User: The target is a 2'-5' RNA ligase family protein from a Sphingomonas bacterium.

Target sequence: MKNIVRVGGFVMERTILCHRLFWALVLRKPIDAQIINFTEEVAPGFPHMRKDRLHVTMGLIPDFPEDPVAPAAKVRGISDEITADPFEMIVDRLSGNGGTLALRPSRRIEGLFALRGQIVDVARRAGVALRQSFNPHITLAYRDGVPFTRTIEGFGWWVDELVLIHSLVGLTEHRILGRWPLRGRDDPQLSLF

Starting minibinder: MVKFASAEEIARAYFTARELMEENGISTDRLDDPDLDVEGFVRLFDRYFAVDENGEIVLLRRR

A model of the two together, with the target as the first chain:
């Protein structure tokens, strides 16, 4: 049977548009629920990001047309070289632009950019392509509107883990390929054996 | 409305659409949506693109 996609809800077959590999900071309790509640207050009635999908993208690899088994293994391996320190993430600006509603930092977060720099460095040394732009944010919803930015009370949390995600775009499925604690170079556990 | 004969054809259209949007300064935030599904992509495609008589994806003109 051939896969046929029809607009207007006639026949919808689930299919993969592309495979995506990216490094991310994922949000956990209670901050994830707090952000969802905030989203429902500021964009009532709009479809919003699922709670388990809230993230800050740290490095986006150009999309793959097929299951990226070898690239994924390579990227998992180079992630072991990351030695960044944990840091406090603060998102205190709400913005709407380009059909998205997002939370952003109002100030440069040094730990965030230090981690980004390590990701860029390990990727470059291994020949792993990254999309170049880095505009850290948490996407809340996809909503058209007049562009705006405003300060809010905001959300802060301690970031201590980098995650590698394989997204099956089209199936709305994220697969965690690996997790790396942000412990810095002096982690006592690494001093054993 | 554009008809796609297979999942393979839709996936190729996805990559071509992204390239064209980037080349023309159209935001790709909708393509980067982790919840993007096939229906959502096809709706976005119909807004910006058509397939010409040679099967090539082209950006719709405002005329």
């Amino acid at each position: 049977m051939k896969n046929i996609v029809r607009v207007g809800g006639f026949v919808m077959e689930r299919t993969i548009l592309c495979h995506r590999l990216f490094w991310a900071l994922v949000l956990r309790k209670p901050i994830d629920a707090q952000i969802i509640n905030f989203t429902e207050e500021v964009a009532p009635g709009f479809p919003h990001m699922r709670k388990d999908r809230l993230h800050v993208t740290m490095g986006l690899i150009p999309d793959f047309p097929e299951d990226p088994v070898a690239p994924a293994a390579k990227v998992r391996g180079i992630s072991d070289e990351i030695t960044a320190d944990p840091f406090e993430m603060i998102v205190d600006r709400l913005s709407g632009n380009g059909g998205t509603l997002a939370l952003r930092p109002s100030r440069r977060i040094e730990g965030l950019f230090a981690l980004r720099g390590q990701i860029v460095d390990v990727a470059r040394r291994a020949g792993v392509a990254l999309r170049q732009s880095f505009n850290p944010h948490i996407t809340l919803a996809y909503r058209d509107g007049v562009p705006f930015t405003r300060t809010i009370e905001g959300f802060g949390w301690w970031v201590d883990e980098l995650v590698l995600i394989h997204s099956l775009v089209g199936l709305t499925e994220h697969r965690i390929l690996g997790r790396w604690p942000l412990r810095g170079r002096d982690d006592p556990q690494l001093s054993l054996f | 409305m554009v008809k796609f004969a297979s999942a393979e054809e839709i996936a190729r259209a996805y990559f071509t659409a992204r390239e064209l949007m980037e080349e023309n300064g159209i935001s790709t935030d909708r393509l980067d949506d982790p919840d993007l599904d096939v229906e959502g992509f096809v709706r976005l495609f119909d807004r910006y693109f058509a397939v010409d008589e040679n099967g090539e994806i082209v950006l719709l003109r405002r005329r």

Advisor: All structures and binding effects here are computed, not measured, and may be mistaken.

User: Would the binder variant F4→L, A11→V, L31→F be a stronger or weaker candidate? F4 grazes target N3, I4 and V5, A11 grazes target I16 and L17, and L31's backbone hydrogen-bonds to target R20.

Advisor: Weaker, the prediction suggests. The variant finds no reliable pose, so no single mutation can be blamed. The starting design remains the current lead.

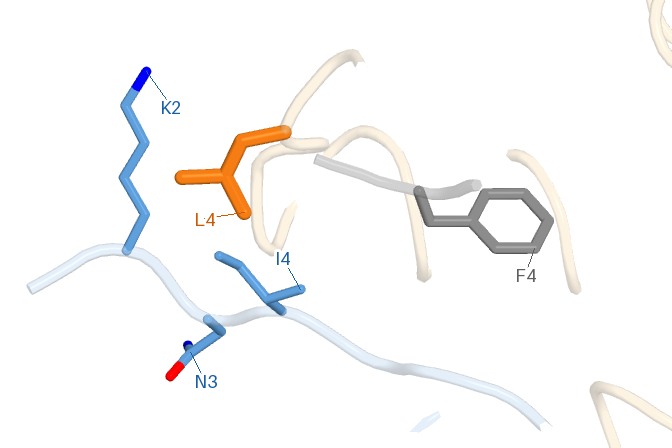
F4→L overlaid on the starting pose near target K2, N3 and I4, with the old side chain gray, the new one orange and target residues blue. Only one of the repeated predictions is pictured each time, with dashes for its possible hydrogen bonds; the text goes by what most predictions agree on, which may be fewer bonds.

User: Does I10→V, Y14→N, R30→N gain or lose affinity? I10 rests on target V5, and R30 salt-bridges target D144. Y14 lies against target L17 and C18 and hydrogen-bonds to R20 and D63.

Advisor: It loses predicted affinity and is dropped. Its placement is uncertain, though asparagine plausibly cannot match tyrosine's combination of ring packing and polar reach.

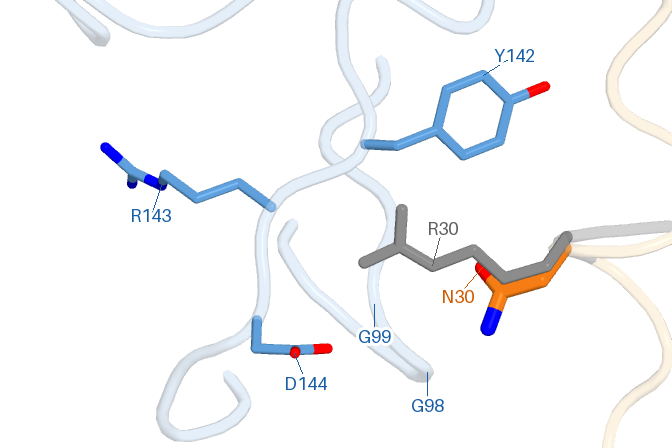
R30→N overlaid on the starting pose near target Y142, R143 and D144.

User: Do A7→S, E9→D and T16→I, all in the first helix, favour or disfavour binding? A7 brushes target N3 and T15, while the others have no lasting contact.

Advisor: They strongly favour predicted binding, making this the current lead. S7 meets target T15, I16 meets target N3, and D9 engages target R6 through a salt bridge and a hydrogen bond to its backbone. The pose shifts, and binder K3 and A5 pair their backbones with target G8 and R6. Securing the target's N-terminal loop probably explains the gain, though the mutations' shares are unknown.

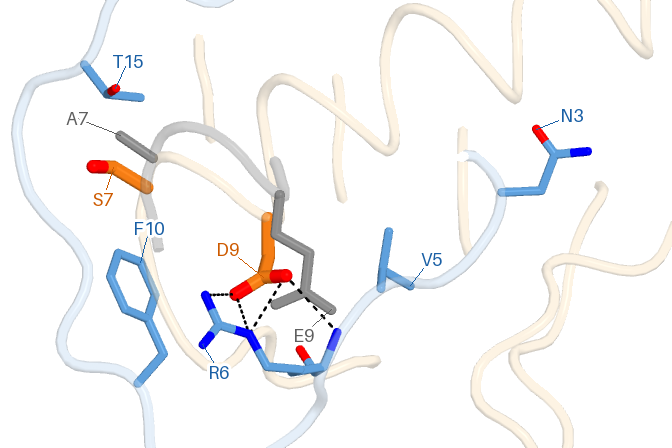
A7→S and E9→D near target N3, R6 and T15.

User: Would S7→P, D9→E, I16→T be stronger or weaker? These positions hold target T15, R6 and N3, respectively.

Advisor: Much weaker in the model, so the current lead stays. P7 only skims T15, E9 and T16 lose steady contact, and the backbone pairing disappears as the pose moves. Glutamate keeps aspartate's charge, so side-chain length may matter at position 9.

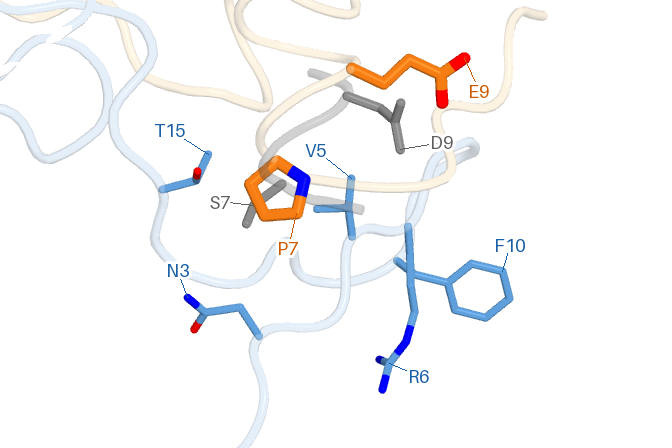
S7→P and D9→E near target N3, R6 and T15.

User: Does K3→R gain or lose affinity? This loop lysine makes a backbone hydrogen bond with target G8.

Advisor: Neither; predicted affinity is about the same, and K3 stays. Arginine keeps the bond, as expected for a main-chain contact.

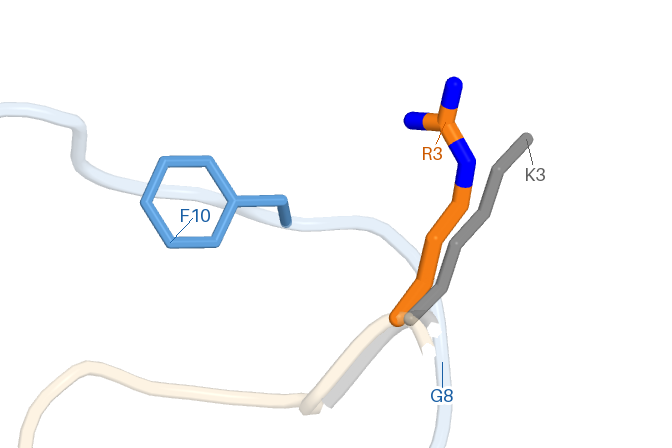
K3→R near target G8 and F10.

User: Does D9→P alone favour or disfavour binding? D9 grips both the side chain and backbone of target R6.

Advisor: It strongly disfavours modelled binding and is set aside. Proline makes no stable contact, the pose shifts, and the pairing with target G8 and R6 goes. With this also seen in the glutamate variant, aspartate seems to anchor that loop, although proline may disturb the helix too.

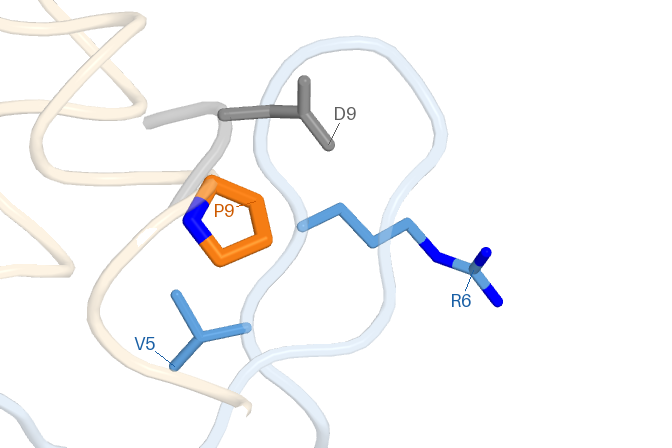
D9→P near target V5 and R6.

User: Would F4→Q, L31→I, D35→Q be stronger or weaker? F4 contacts target V5, and L31's backbone bonds to target R20. D35 touches target M49, salt-bridges R53 and hydrogen-bonds to Y142.

Advisor: Far weaker, by prediction, so none is kept. I31 retains its bond, while Q35 trades the salt bridge for a hydrogen bond to target R50's backbone. Q4 moves to target M12, and the N-terminal backbone pairing is lost in a shifted pose, which may be the main cost.

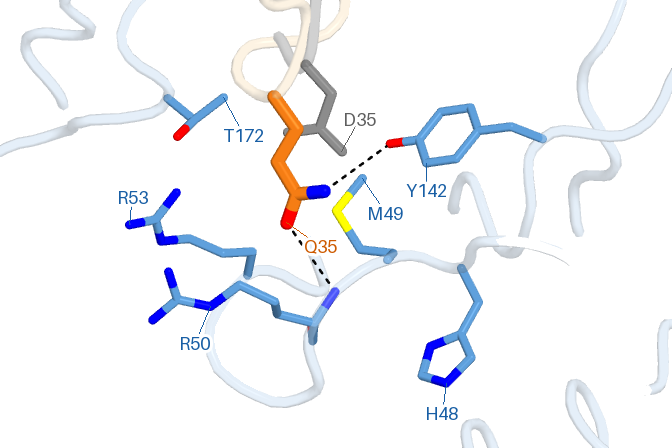
D35→Q near target M49, R50, R53 and Y142.

User: Does I10→A gain or lose affinity? Binder I10, in the first helix, now leans on target F10.

Advisor: It gains predicted affinity and becomes the current lead. Alanine only grazes target T15 and L17, but its neighbours make new contacts: binder S7 hydrogen-bonds to T15, A11 meets L17, and R12 bonds to target K2's backbone. A smaller side chain may let the helix seat better, outweighing binder L36's lost contact with L17 and P34's lost bond to target R53.

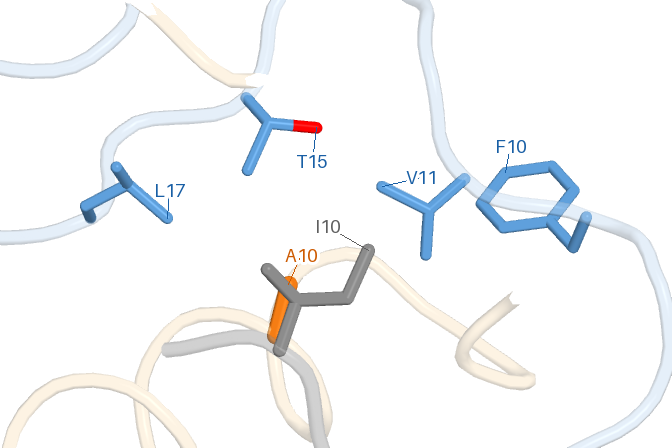
I10→A near target F10, T15 and L17.

User: Do A10→F, R12→M and D37→L favour or disfavour binding? A10 skims target T15 and L17, and D37 skims target L17, G170 and T172. R12 touches target V5 and hydrogen-bonds to the backbone of K2 and I4.

Advisor: They are predicted to disfavour it heavily, and the current lead stands. No dependable pose emerges. Phenylalanine might crowd the helix, and methionine cannot donate arginine's side-chain hydrogen bonds, but neither effect is isolated.

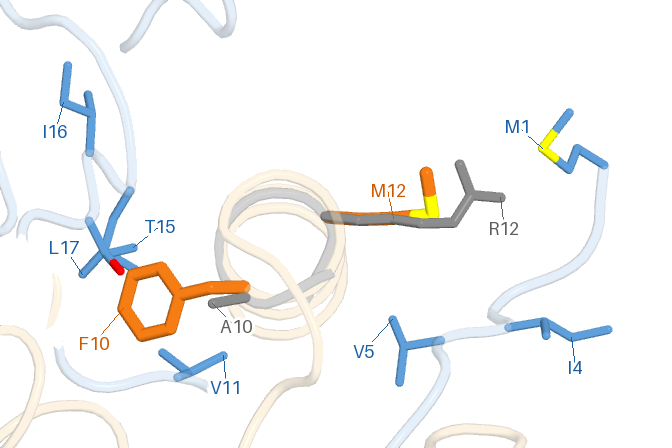
R12→M and A10→F overlaid on the current lead's pose near target I4, V5, T15 and L17.

User: Would K3→W, R12→I, R30→L be stronger or weaker? K3 pairs with target G8 and touches G9, R12 holds target K2, I4 and V5, and R30 brushes target G98 and T100.

Advisor: Much weaker, the model suggests, so it is discarded. W3 keeps the backbone bond and L30 rests on G98. I12 still touches V5 but makes no hydrogen bonds, and binder E56 and I57 release target N3. Loosening the target's N-terminus is a plausible cause.

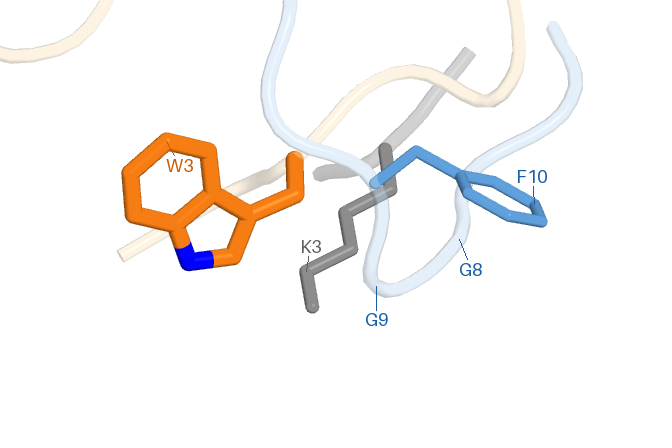
K3→W near target G8, G9 and F10.

User: Does F15→I, R18→K, L36→F gain or lose affinity? F15 covers target C18, D63, F64 and P65. R18 salt-bridges target D63 near R20 and R131. L36 contacts target V169 and pairs backbones with G170.

Advisor: It loses a great deal of predicted affinity and is not adopted. Without a trustworthy pose, I can only suspect that isoleucine covers less surface than the ring, or that F36 fits poorly.

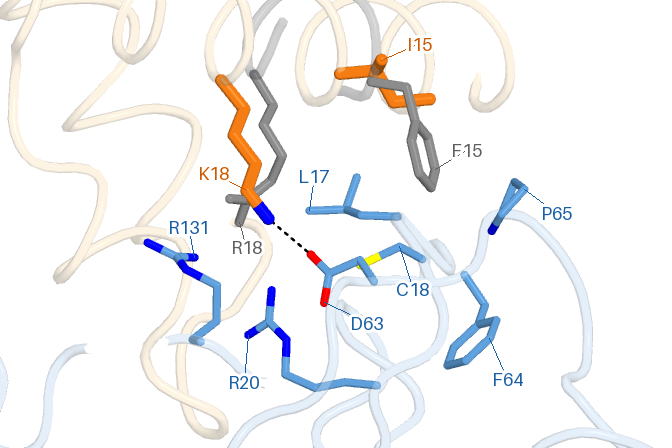
R18→K and F15→I near target C18, R20, D63, F64 and P65.

User: With A10 in place, does K3→R favour or disfavour binding? K3 still contacts target G8 and G9.

Advisor: It does neither in the prediction, so K3 remains. The G9 contact goes, but the backbone bond to G8 persists and seems to matter more.

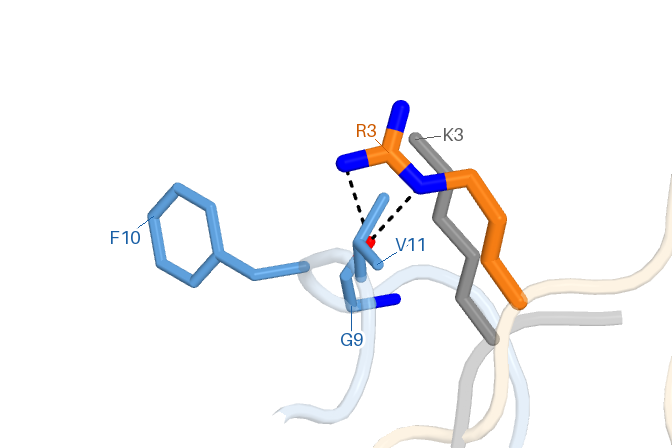
K3→R near target G9, F10 and V11.

User: Would D32→N, L36→D, N54→L be stronger or weaker? D32 bonds through its backbone to target R20, touches L60 and salt-bridges R131. L36 sits against target V169 and G170, and N54 grazes target I4.

Advisor: Far weaker, as computed, and the current lead holds. The binder has no clear placement. Removing a charge partner for R131 and putting a charge beside nonpolar V169 could both hurt.

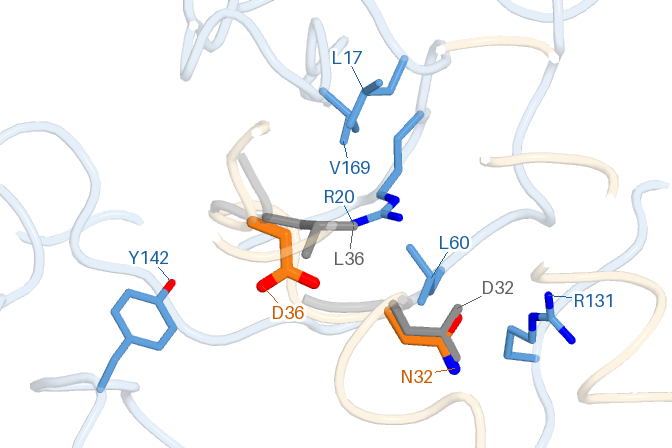
L36→D and D32→N near target R20, L60, R131 and V169.

User: Does R18→K alone gain or lose affinity? R18 pairs with target D63 and lies against R131, with the like charge of R20 also close.

Advisor: It loses predicted affinity, so arginine stays. Lysine keeps the salt bridge and the nearby like charges, but no longer rests on R131, and binder Y14 loses its packing against D63. Arginine's flat, broad tip may fit here in a way charge alone cannot.

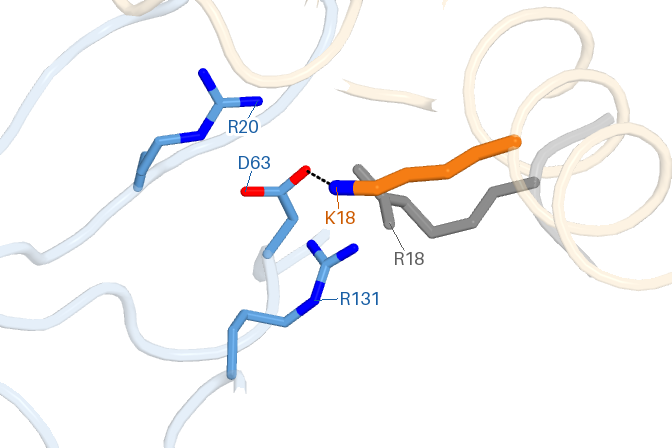
R18→K near target R20, D63 and R131.

User: Do A10→P, I16→L and L36→F favour or disfavour binding? A10 lightly meets target T15 and L17, I16 contacts target N3, and L36 contacts target V169 and G170.

Advisor: They sharply disfavour predicted binding and are left behind. No convincing pose forms. Proline may distort the helix, and F36 is again suspect, though never tried alone.

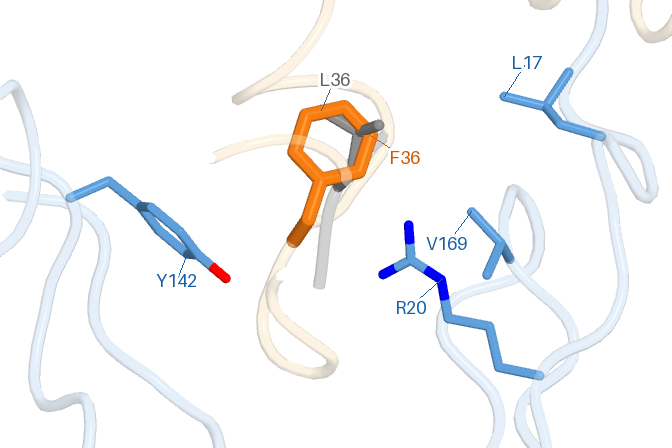
L36→F near target L17, R20, Y142 and V169.

User: Would S7→G, A10→L, R18→Q be stronger or weaker? S7 hydrogen-bonds to target T15, A10 grazes T15 and L17, and R18 salt-bridges target D63.

Advisor: Weaker, the prediction indicates, leaving the current lead unchanged. L10 reaches L17, but G7 loses the T15 bond, Q18 offers D63 only a hydrogen bond, and binder R12 releases the target's backbone. The added packing apparently cannot repay those polar losses.

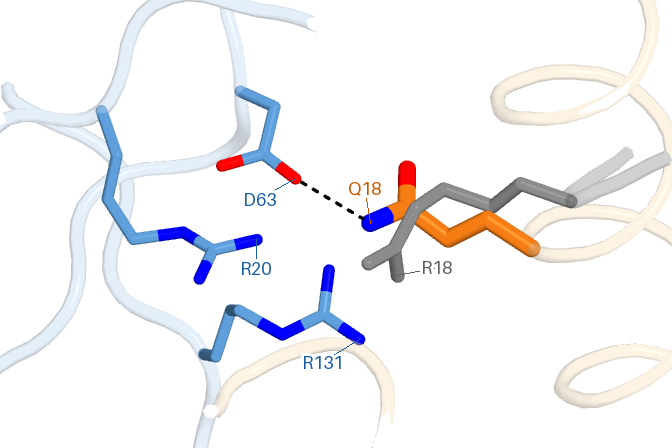
R18→Q near target R20, D63 and R131.

User: Does D35→Y, F41→W, N54→P gain or lose affinity? D35 touches target M49 and salt-bridges R53, F41 rests on target L17, and N54 brushes target I4.

Advisor: Neither; modelled affinity hardly changes, and the variant is not kept. Y35 lies against target R53, H55 and H174, while W41 and P54 keep their predecessors' contacts. Ring packing may compensate for the salt bridge.

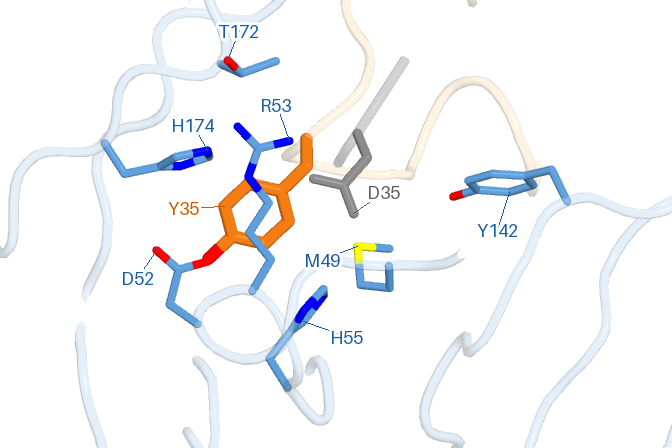
D35→Y near target R53, H55 and H174.

User: Do K3→R, D37→S and G40→Q favour or disfavour binding? K3 contacts target G8 and G9, D37 skims target L17, G170 and T172, and G40, in the second helix, has no regular partner.

Advisor: They favour predicted binding, giving a new current lead. R3 keeps the G8 bond, S37 remains peripheral, Q40 grazes target Y142, and binder R30 settles on target T100. Since K3→R alone is neutral, the other mutations probably contribute. These light contacts explain little, though replacing glycine may steady the helix.

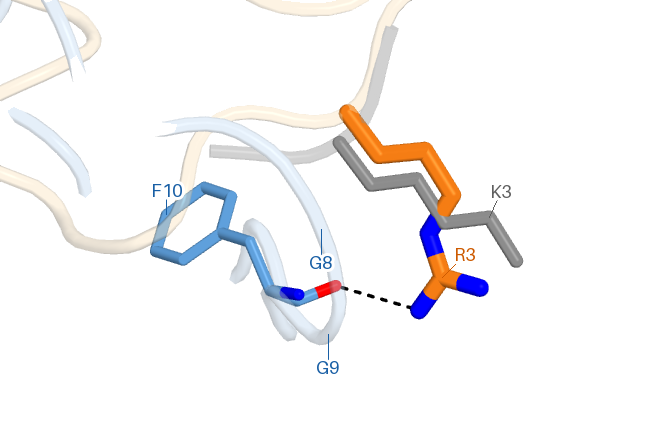
K3→R near target G8, G9 and F10.

User: Which design is best overall, and what does this target want?

Advisor: That last variant is predicted to bind far better than the start, with a confidently modelled interface. It carries K3→R, A7→S, E9→D, I10→A, T16→I, D37→S and G40→Q.

Final sequence: MVRFASSEDAARAYFIARELMEENGISTDRLDDPDLSVEQFVRLFDRYFAVDENGEIVLLRRR

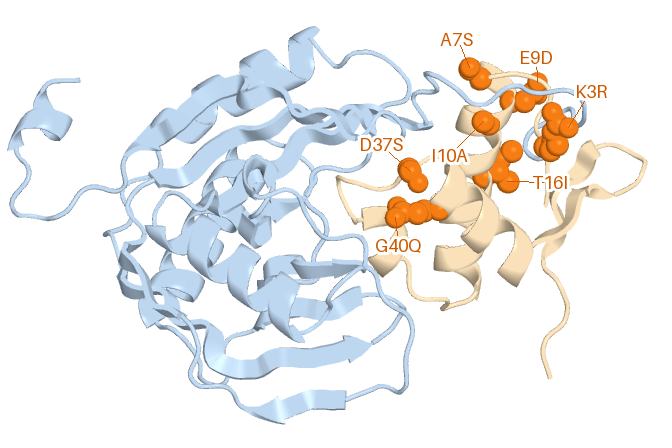
The final complex, with the target pale blue, the binder pale orange and side chains that differ from the start as orange spheres.

The predictions favour holding the target's N-terminal loop through backbone pairing from binder positions 3, 5, 55 and 57, supported by aspartate at 9 and arginine at 12. They also favour small alanine at 10 and arginine at 18, facing target D63. Positions 9, 10 and 18 have single-mutation evidence.

Less directly, they favour serine at 7 for target T15, aromatics at 14 and 15 around target C18 and D63, aspartate at 32 for target R131, and leucine at 36 against target V169. Position 3 accepts lysine or arginine, and 35 may accept tyrosine.

They argue against proline at 9 and lysine at 18 and, more tentatively, against bulk at 10, nonpolar replacements at 12, a ring or charge at 36, and changes that release the target's N-terminal loop.